Engineer: The target is a bacterial protein containing an Ada DNA repair metal-binding domain. The site spans parts of its loops, helices and strands, and the design is a helical minibinder of 85 residues.

Target sequence: MWQHIDIEQSDLRQKLKRGEIRFAGNRQLKIYGTLTCHSGKRMMKTNRVFFTDESEALMQGYRPCGHCMKTAYKKWKNAII

Starting binder: QSLREIALNYMYAQFELMKKEEPGAAKVDKPYYDKAIKVVDEAFDKLEKGEKLSEKEKSNVIMALKTYANLPPEVMKKIIEKLNQ

Folding the sequences together gives this model.
């Protein structure tokens, strides 16, 4: 997991290009999702985090976004009930 | 400030942040958030009347808080203790 404020832009670009970062999240909401959904300017840089994969996000206590990860969100919700 | 007020205020604040920074997620979550608020509120109503919660009711409160409130672990622990009264 990488906080956006702690990663240099050139290093971030390389990790994205190499597929080492495949997900983004909001550390205050504890929500993760696709890069296209969670890399926008609406989210404060201090709130944005990056993950290699879903397993890492789930291990860090993040839940899937109900908007961009509908199937994973429903599965996550059903597993908790 | 009571555990009830703390829990609900965290839920309110988290949803406001979600609307601001994750509007697509907020739109999808709104009906589930409204139900989660009711689940928490009704559980505390029962506790304040001296009633015990079923295991299903406790599980529903815990799930609502895990989904829609990022509570500090120490606060979550105190709430779980209160659910088990």
């Amino acid at each position: 997991m990488w906080q956006h404020i702690d990663i240099e832009q050139s290093d971030l670009r390389q990790k994205l290009k190499r597929g080492e970062i495949r997900f983004a999240g909001n550390r205050q909401l504890k929500i993760y999702g696709t890069l296209t959904c969670h890399s926008g300017k609406r989210m404060m840089k201090t709130n944005r985090v990056f993950f290699t994969d879903e397993s890492e996000a789930l291990m860090q206590g993040y839940r899937p976004c109900g908007h961009c990860m509908k199937t994973a969100y429903k599965k996550w919700k059903n597993a908790i009930i | 400030q009571s555990l009830r007020e703390i829990a609900l205020n965290y839920m309110y604040a988290q949803f406001e942040l979600m609307k601001k920074e994750e509007p697509g997620a907020a739109k999808v979550d709104k009906p589930y958030y409204d139900k989660a608020i009711k689940v928490v509120d009704e559980a505390f109503d029962k506790l304040e009347k001296g009633e015990k919660l079923s295991e299903k009711e406790k599980s529903n409160v815990i799930m609502a808080l895990k989904t829609y409130a990022n509570l500090p672990p120490e606060v979550m622990k105190k709430i779980i203790e209160k659910l088990n009264q």

Analyst: Every structure and binding verdict here comes from computation, not experiment. Each trial is compared with the template, meaning the best design so far, and all swaps are in the binder.

Engineer: Rank glutamate 21 to tyrosine against the template: which binds more strongly?

Analyst: The template, by a wide predicted margin. Glu21, in the binder's first helix, hydrogen-bonds to the target's Asn26, Asn47 and Met44 backbone. With tyrosine, the binder cannot be placed reliably, perhaps because the ring cannot reproduce those bonds.

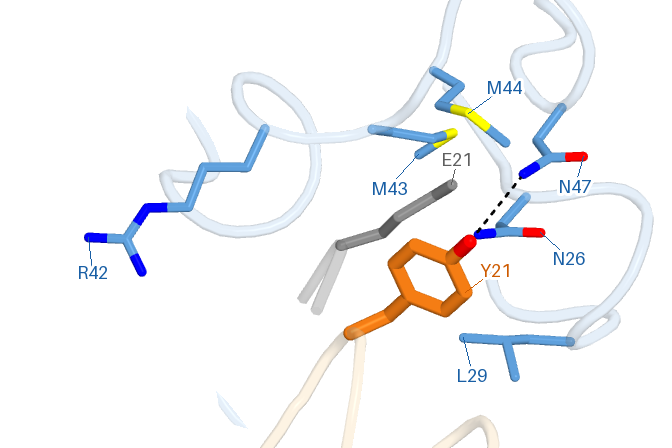
Glutamate 21 to tyrosine near target Asn26, Met44 and Asn47, with the old side chain gray, the new one orange and target residues blue. The close-ups each come from a single predicted structure, whose polar contacts are dashed; the description keeps to bonds found in a majority of the models.

Engineer: Could leucine 17 to tyrosine, with glycine 24 to leucine, give a tighter hold?

Analyst: No, a far looser hold is predicted. Binder Leu17 rests against target Gln28 and Leu29, while Gly24 grazes target His67. No dependable arrangement emerges for the variant, and added bulk at either position could be responsible.

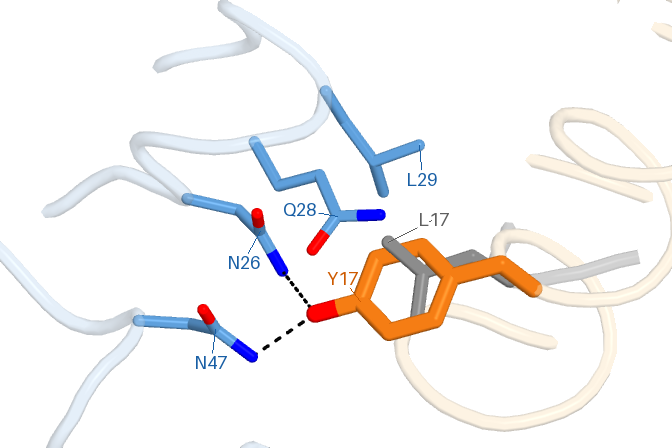
Leucine 17 to tyrosine beside target Gln28 and Leu29.

Engineer: Would the asparagine 70 to phenylalanine variant bind less well?

Analyst: No, about as well in the model, so the template stays. This loop residue trades a hydrogen bond to the target's Gln28 backbone for contact with target Leu29. The new packing may offset that loss and weaker backbone bonding elsewhere.

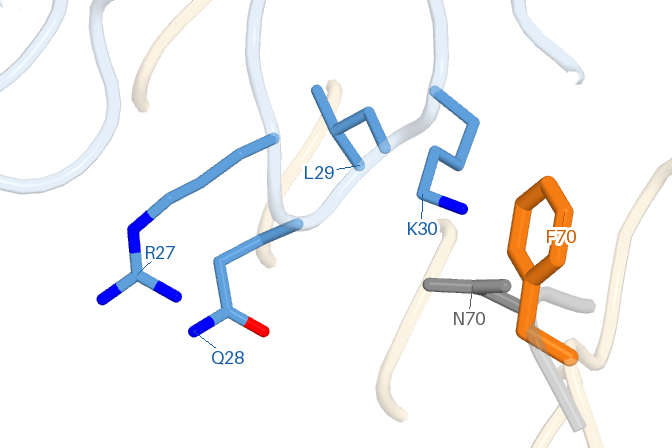
Asparagine 70 to phenylalanine near target Gln28, Leu29 and Lys30.

Engineer: What's the likely effect of glutamate 22 to methionine with glycine 24 to asparagine?

Analyst: A predicted gain in binding, and both swaps enter the template. Binder Glu22 touches target Leu29 and hydrogen-bonds to target His38; methionine instead nestles among the target's Ile31, His38 and Met43. Binder Asn24 makes fuller contact with target His67. A flexible nonpolar chain plausibly suits that greasy patch, but neither swap can take sole credit.

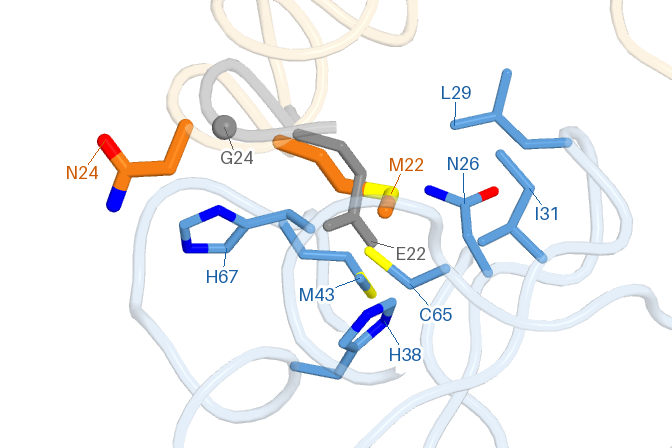
Glutamate 22 to methionine and glycine 24 to asparagine, with target Ile31, His38, Met43 and His67.

Engineer: What does threonine 67 to phenylalanine do to affinity?

Analyst: Nothing meaningful; predicted affinity holds steady, and threonine stays. In the binder's third helix, Thr67 touches target Tyr73 and hydrogen-bonds through its backbone to target Arg63. Phenylalanine instead lies against the target's Arg63, Trp76 and Ile80, apparently an even trade.

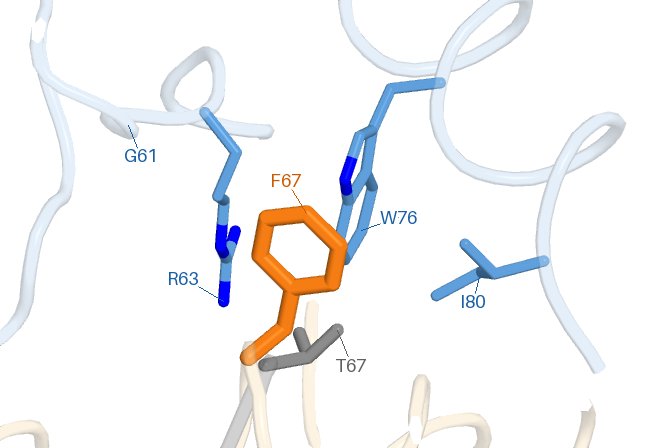
Threonine 67 to phenylalanine near target Arg63, Trp76 and Ile80, with the old binder overlaid on the new pose.

Engineer: Does glutamate 21 to serine make the binder less effective?

Analyst: Yes, far less effective by prediction, with no trustworthy bound structure. Serine can hydrogen-bond, but is probably too short to span the target's Asn26, Asn47 and Met44 backbone as glutamate does.

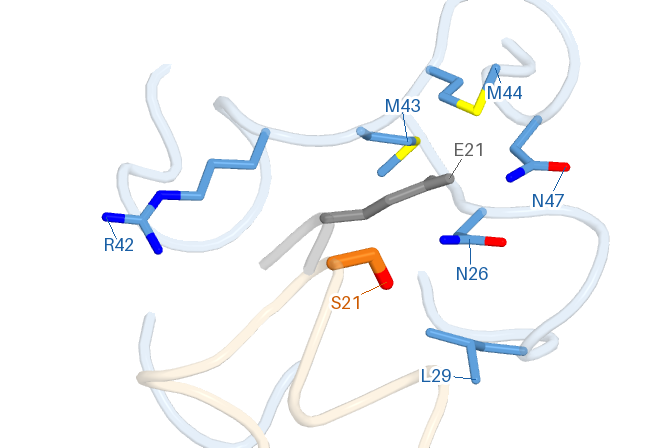
Glutamate 21 to serine near target Asn26, Met44 and Asn47.

Engineer: Which binds more strongly, the template or glutamate 21 to arginine?

Analyst: The template is predicted to be much stronger, and the variant's placement is uncertain. Arginine has length, but it donates hydrogen bonds where the target's amide groups seem to need an acceptor.

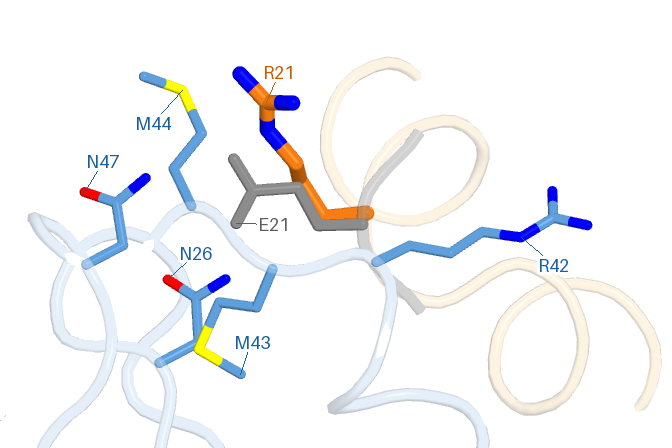
Glutamate 21 to arginine near target Asn26, Arg42 and Asn47.

Engineer: Could alanine 25 to serine, with lysine 66 to tyrosine, tighten the hold?

Analyst: No, the modelled hold stays similar, and neither is kept. Binder residue 25 only brushes target Cys65 and His67 either way. Binder Lys66 touches target Ile80, whereas tyrosine merely skims target Gly61. Both positions look peripheral here.

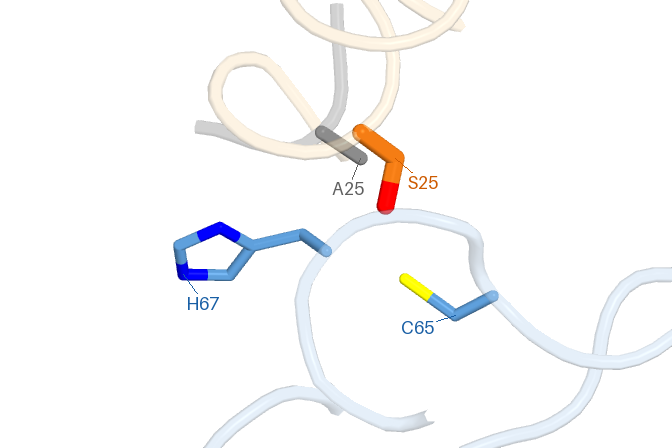
Alanine 25 to serine beside target Cys65 and His67.

Engineer: Would glutamine 14 to methionine, with methionine 18 to glutamate, bind less well?

Analyst: No, it is expected to bind far better, and both first-helix swaps join the template. Binder position 14 loses a hydrogen bond to the target's Gln28 backbone but stays against target Leu29. Binder Met18 hardly reaches the target's Leu29, Ile31 and Arg63, whereas glutamate packs against the first two and forms a salt bridge with the arginine. That charge pairing is a plausible cause, though the swaps come together.

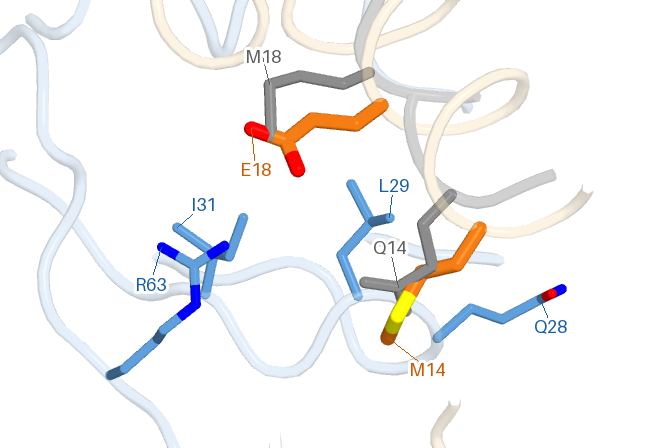
Glutamine 14 to methionine and methionine 18 to glutamate, with target Gln28, Leu29, Ile31 and Arg63.

Engineer: What's the likely effect of proline 23 to valine with aspartate 29 to glutamine?

Analyst: A large predicted loss, with no reliable docking. In the binder's second helix, Pro23 leans on target Arg42, while Asp29 forms a salt bridge with target Arg63 and a hydrogen bond with target Tyr73. Losing either proline's rigidity or aspartate's charge could explain it.

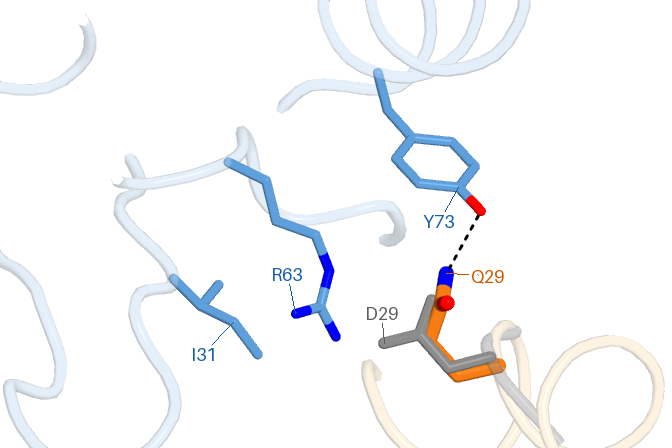
Aspartate 29 to glutamine near target Arg63 and Tyr73.

Engineer: What does alanine 25 to proline, with aspartate 29 to leucine, do to affinity?

Analyst: It sharply lowers predicted affinity and leaves the binding geometry unresolved. The binder's Ala25 backbone hydrogen-bonds to target Ser39 in this template, and proline may distort it. Leucine, meanwhile, cannot replace aspartate's salt bridge to target Arg63.

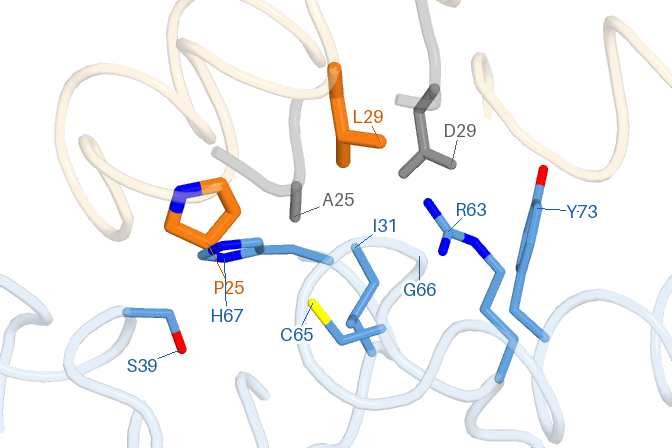
Alanine 25 to proline and aspartate 29 to leucine, with target Ser39, Arg63 and Tyr73.

Engineer: Does asparagine 24 to tyrosine make the binder less effective?

Analyst: No, it is modelled as equally effective, so asparagine stays. Tyrosine keeps the contact with target His67, reaches target His38 and Ser39, and hydrogen-bonds to that serine through its own backbone. The contacts don't explain why this brings no gain.

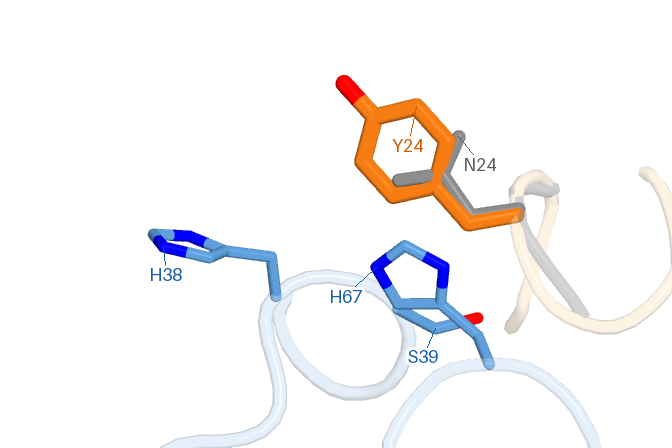
Asparagine 24 to tyrosine near target His38, Ser39 and His67.

Engineer: How does alanine 25 to tyrosine, with valine 28 to serine, rank against the template?

Analyst: The template is computed to bind far more strongly. Tyrosine gives up the bond to target Ser39 and spreads across the target's Ile31, Cys65, Gly66 and His67. Serine replaces valine's packing against target Gly66 and Tyr73 with a hydrogen bond to His67. Binder Glu18, Met22 and Asn24 also lose contacts, suggesting a wider disturbance.

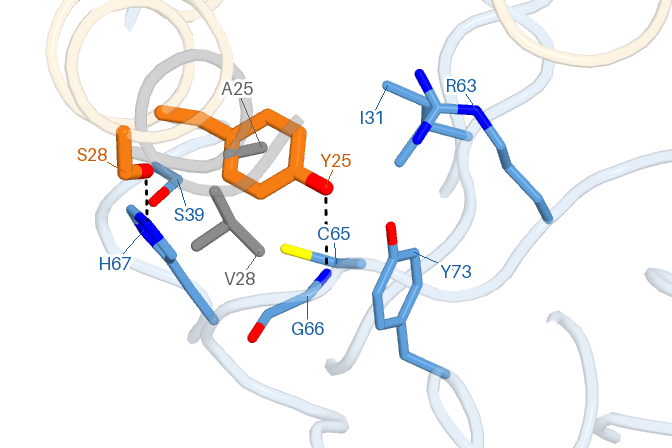
Alanine 25 to tyrosine and valine 28 to serine, with target Ser39, Gly66, His67 and Tyr73.

Engineer: Could proline 23 to threonine, with tyrosine 32 to aspartate, give a tighter hold?

Analyst: No, a much looser one is predicted. Binder Tyr32 rests on target Lys77; aspartate adds a salt bridge there and a hydrogen bond to target Tyr73. Threonine, however, retains little of proline's contact with target Arg42. Losing the proline or the aromatic ring may outweigh the new polar bonds.

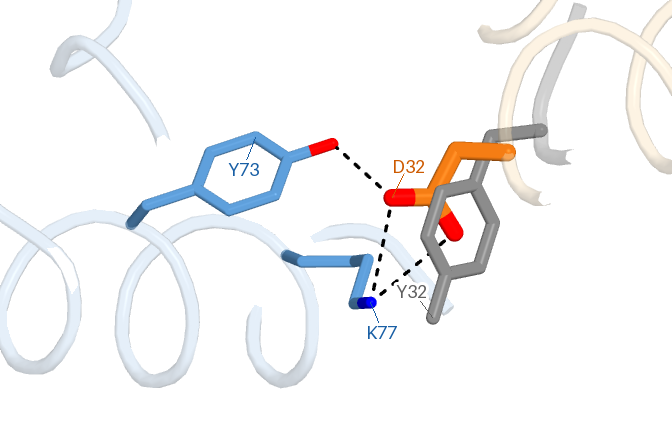
Tyrosine 32 to aspartate beside target Tyr73 and Lys77.

Engineer: Would the glutamate 18 to leucine variant bind less well?

Analyst: Yes, far less well in the model. Leucine still meets target Leu29, but loses target Ile31 and the salt bridge to target Arg63. This lone swap supports the inference that the acid matters here.

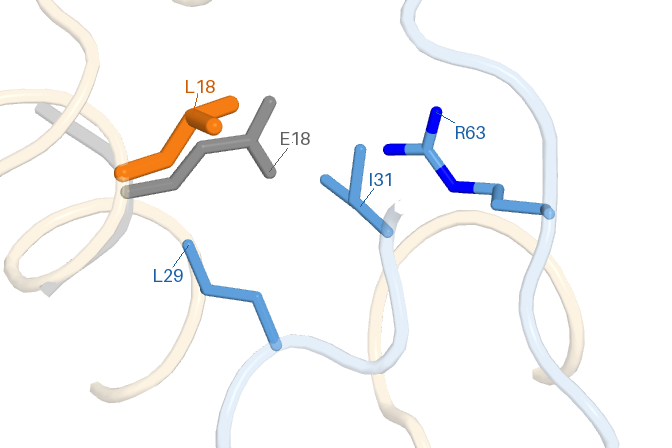
Glutamate 18 to leucine near target Leu29, Ile31 and Arg63.

Engineer: What's the likely effect of glutamate 21 to asparagine?

Analyst: A large loss in predicted binding. The hydrogen bonds to the target's Asn26, Asn47, Met43 and Met44 vanish, leaving only glancing contact. A shorter, neutral amide apparently cannot stand in for glutamate.

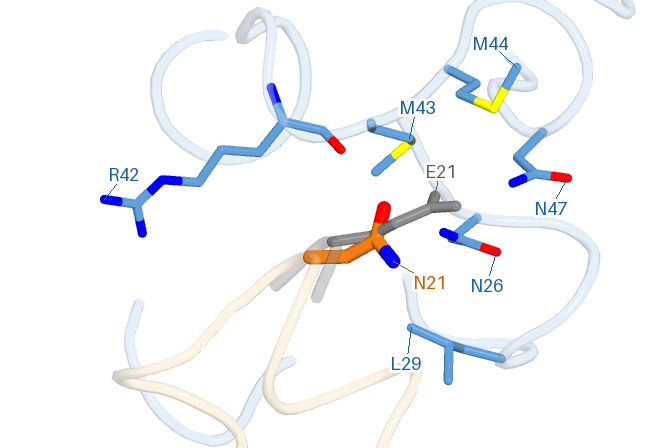
Glutamate 21 to asparagine near target Asn26, Met43, Met44 and Asn47.

Engineer: What does valine 28 to threonine do to affinity?

Analyst: It greatly lowers computed affinity. Despite its similar size, threonine leaves the target's Gly66 and Tyr73 and hydrogen-bonds to its His67. Binder Glu18 loses its salt bridge and binder Asp29 its bond to Tyr73, so the hydroxyl may pull the interface out of alignment.

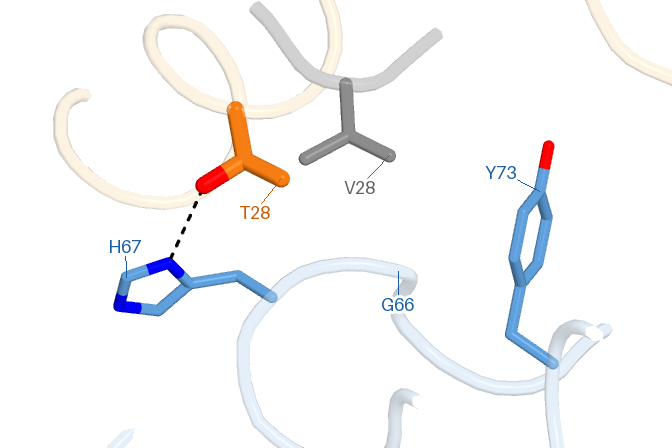
Valine 28 to threonine near target Gly66, His67 and Tyr73.

Engineer: Does methionine 63 to glutamate make the binder less effective?

Analyst: No, it is predicted to be more effective, and becomes the template. In the binder's third helix, methionine lies against target Ile80, which glutamate scarcely reaches. Elsewhere, binder Glu21 regains target Arg42 and binder Met22 regains target His38. The local contacts don't explain the gain.

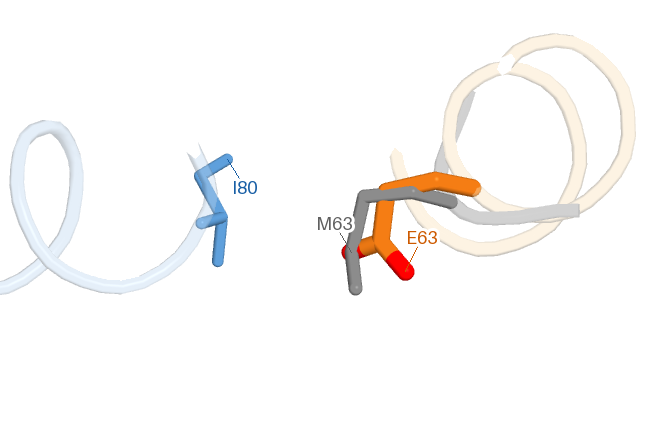
Methionine 63 to glutamate beside target Ile80.

Engineer: Which design comes out best overall?

Analyst: That one, which is predicted to bind far better than the start. It carries glutamine 14 to methionine, methionine 18 to glutamate, glutamate 22 to methionine, glycine 24 to asparagine and methionine 63 to glutamate, and its interface is modelled with confidence.

Final binder: QSLREIALNYMYAMFELEKKEMPNAAKVDKPYYDKAIKVVDEAFDKLEKGEKLSEKEKSNVIEALKTYANLPPEVMKKIIEKLNQ

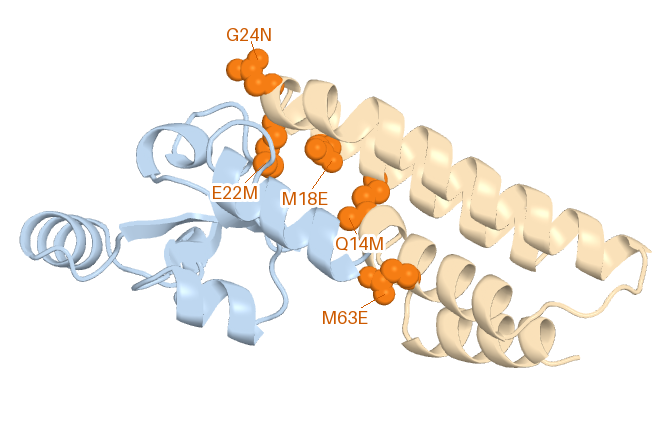
The whole final complex, with the target pale blue, the binder pale orange and side chains that differ from the start as orange spheres.

Engineer: So what does this target want from a binder?

Analyst: The predictions favor well-placed acids. Binder Glu21 reaches the target's Asn26, Asn47 and Met44 backbone, and its aromatic, basic and shorter polar replacements all fare badly. Binder Glu18 and Asp29 both pair with target Arg63, although the evidence for Asp29 comes only from paired swaps.

Around those acids, they favor nonpolar packing: binder Met14 and Leu17 against target Leu29, binder Met22 against target Ile31 and Met43, and binder Val28 against target Gly66 and Tyr73. Glutamate is preferred to methionine at binder position 63, for unclear reasons.

They argue against removing those acids or putting a hydroxyl at binder position 28 and, less certainly, against replacing binder Pro23. Aromatic rings at binder positions 24, 67 and 70 make new contacts but bring no predicted gain in binding.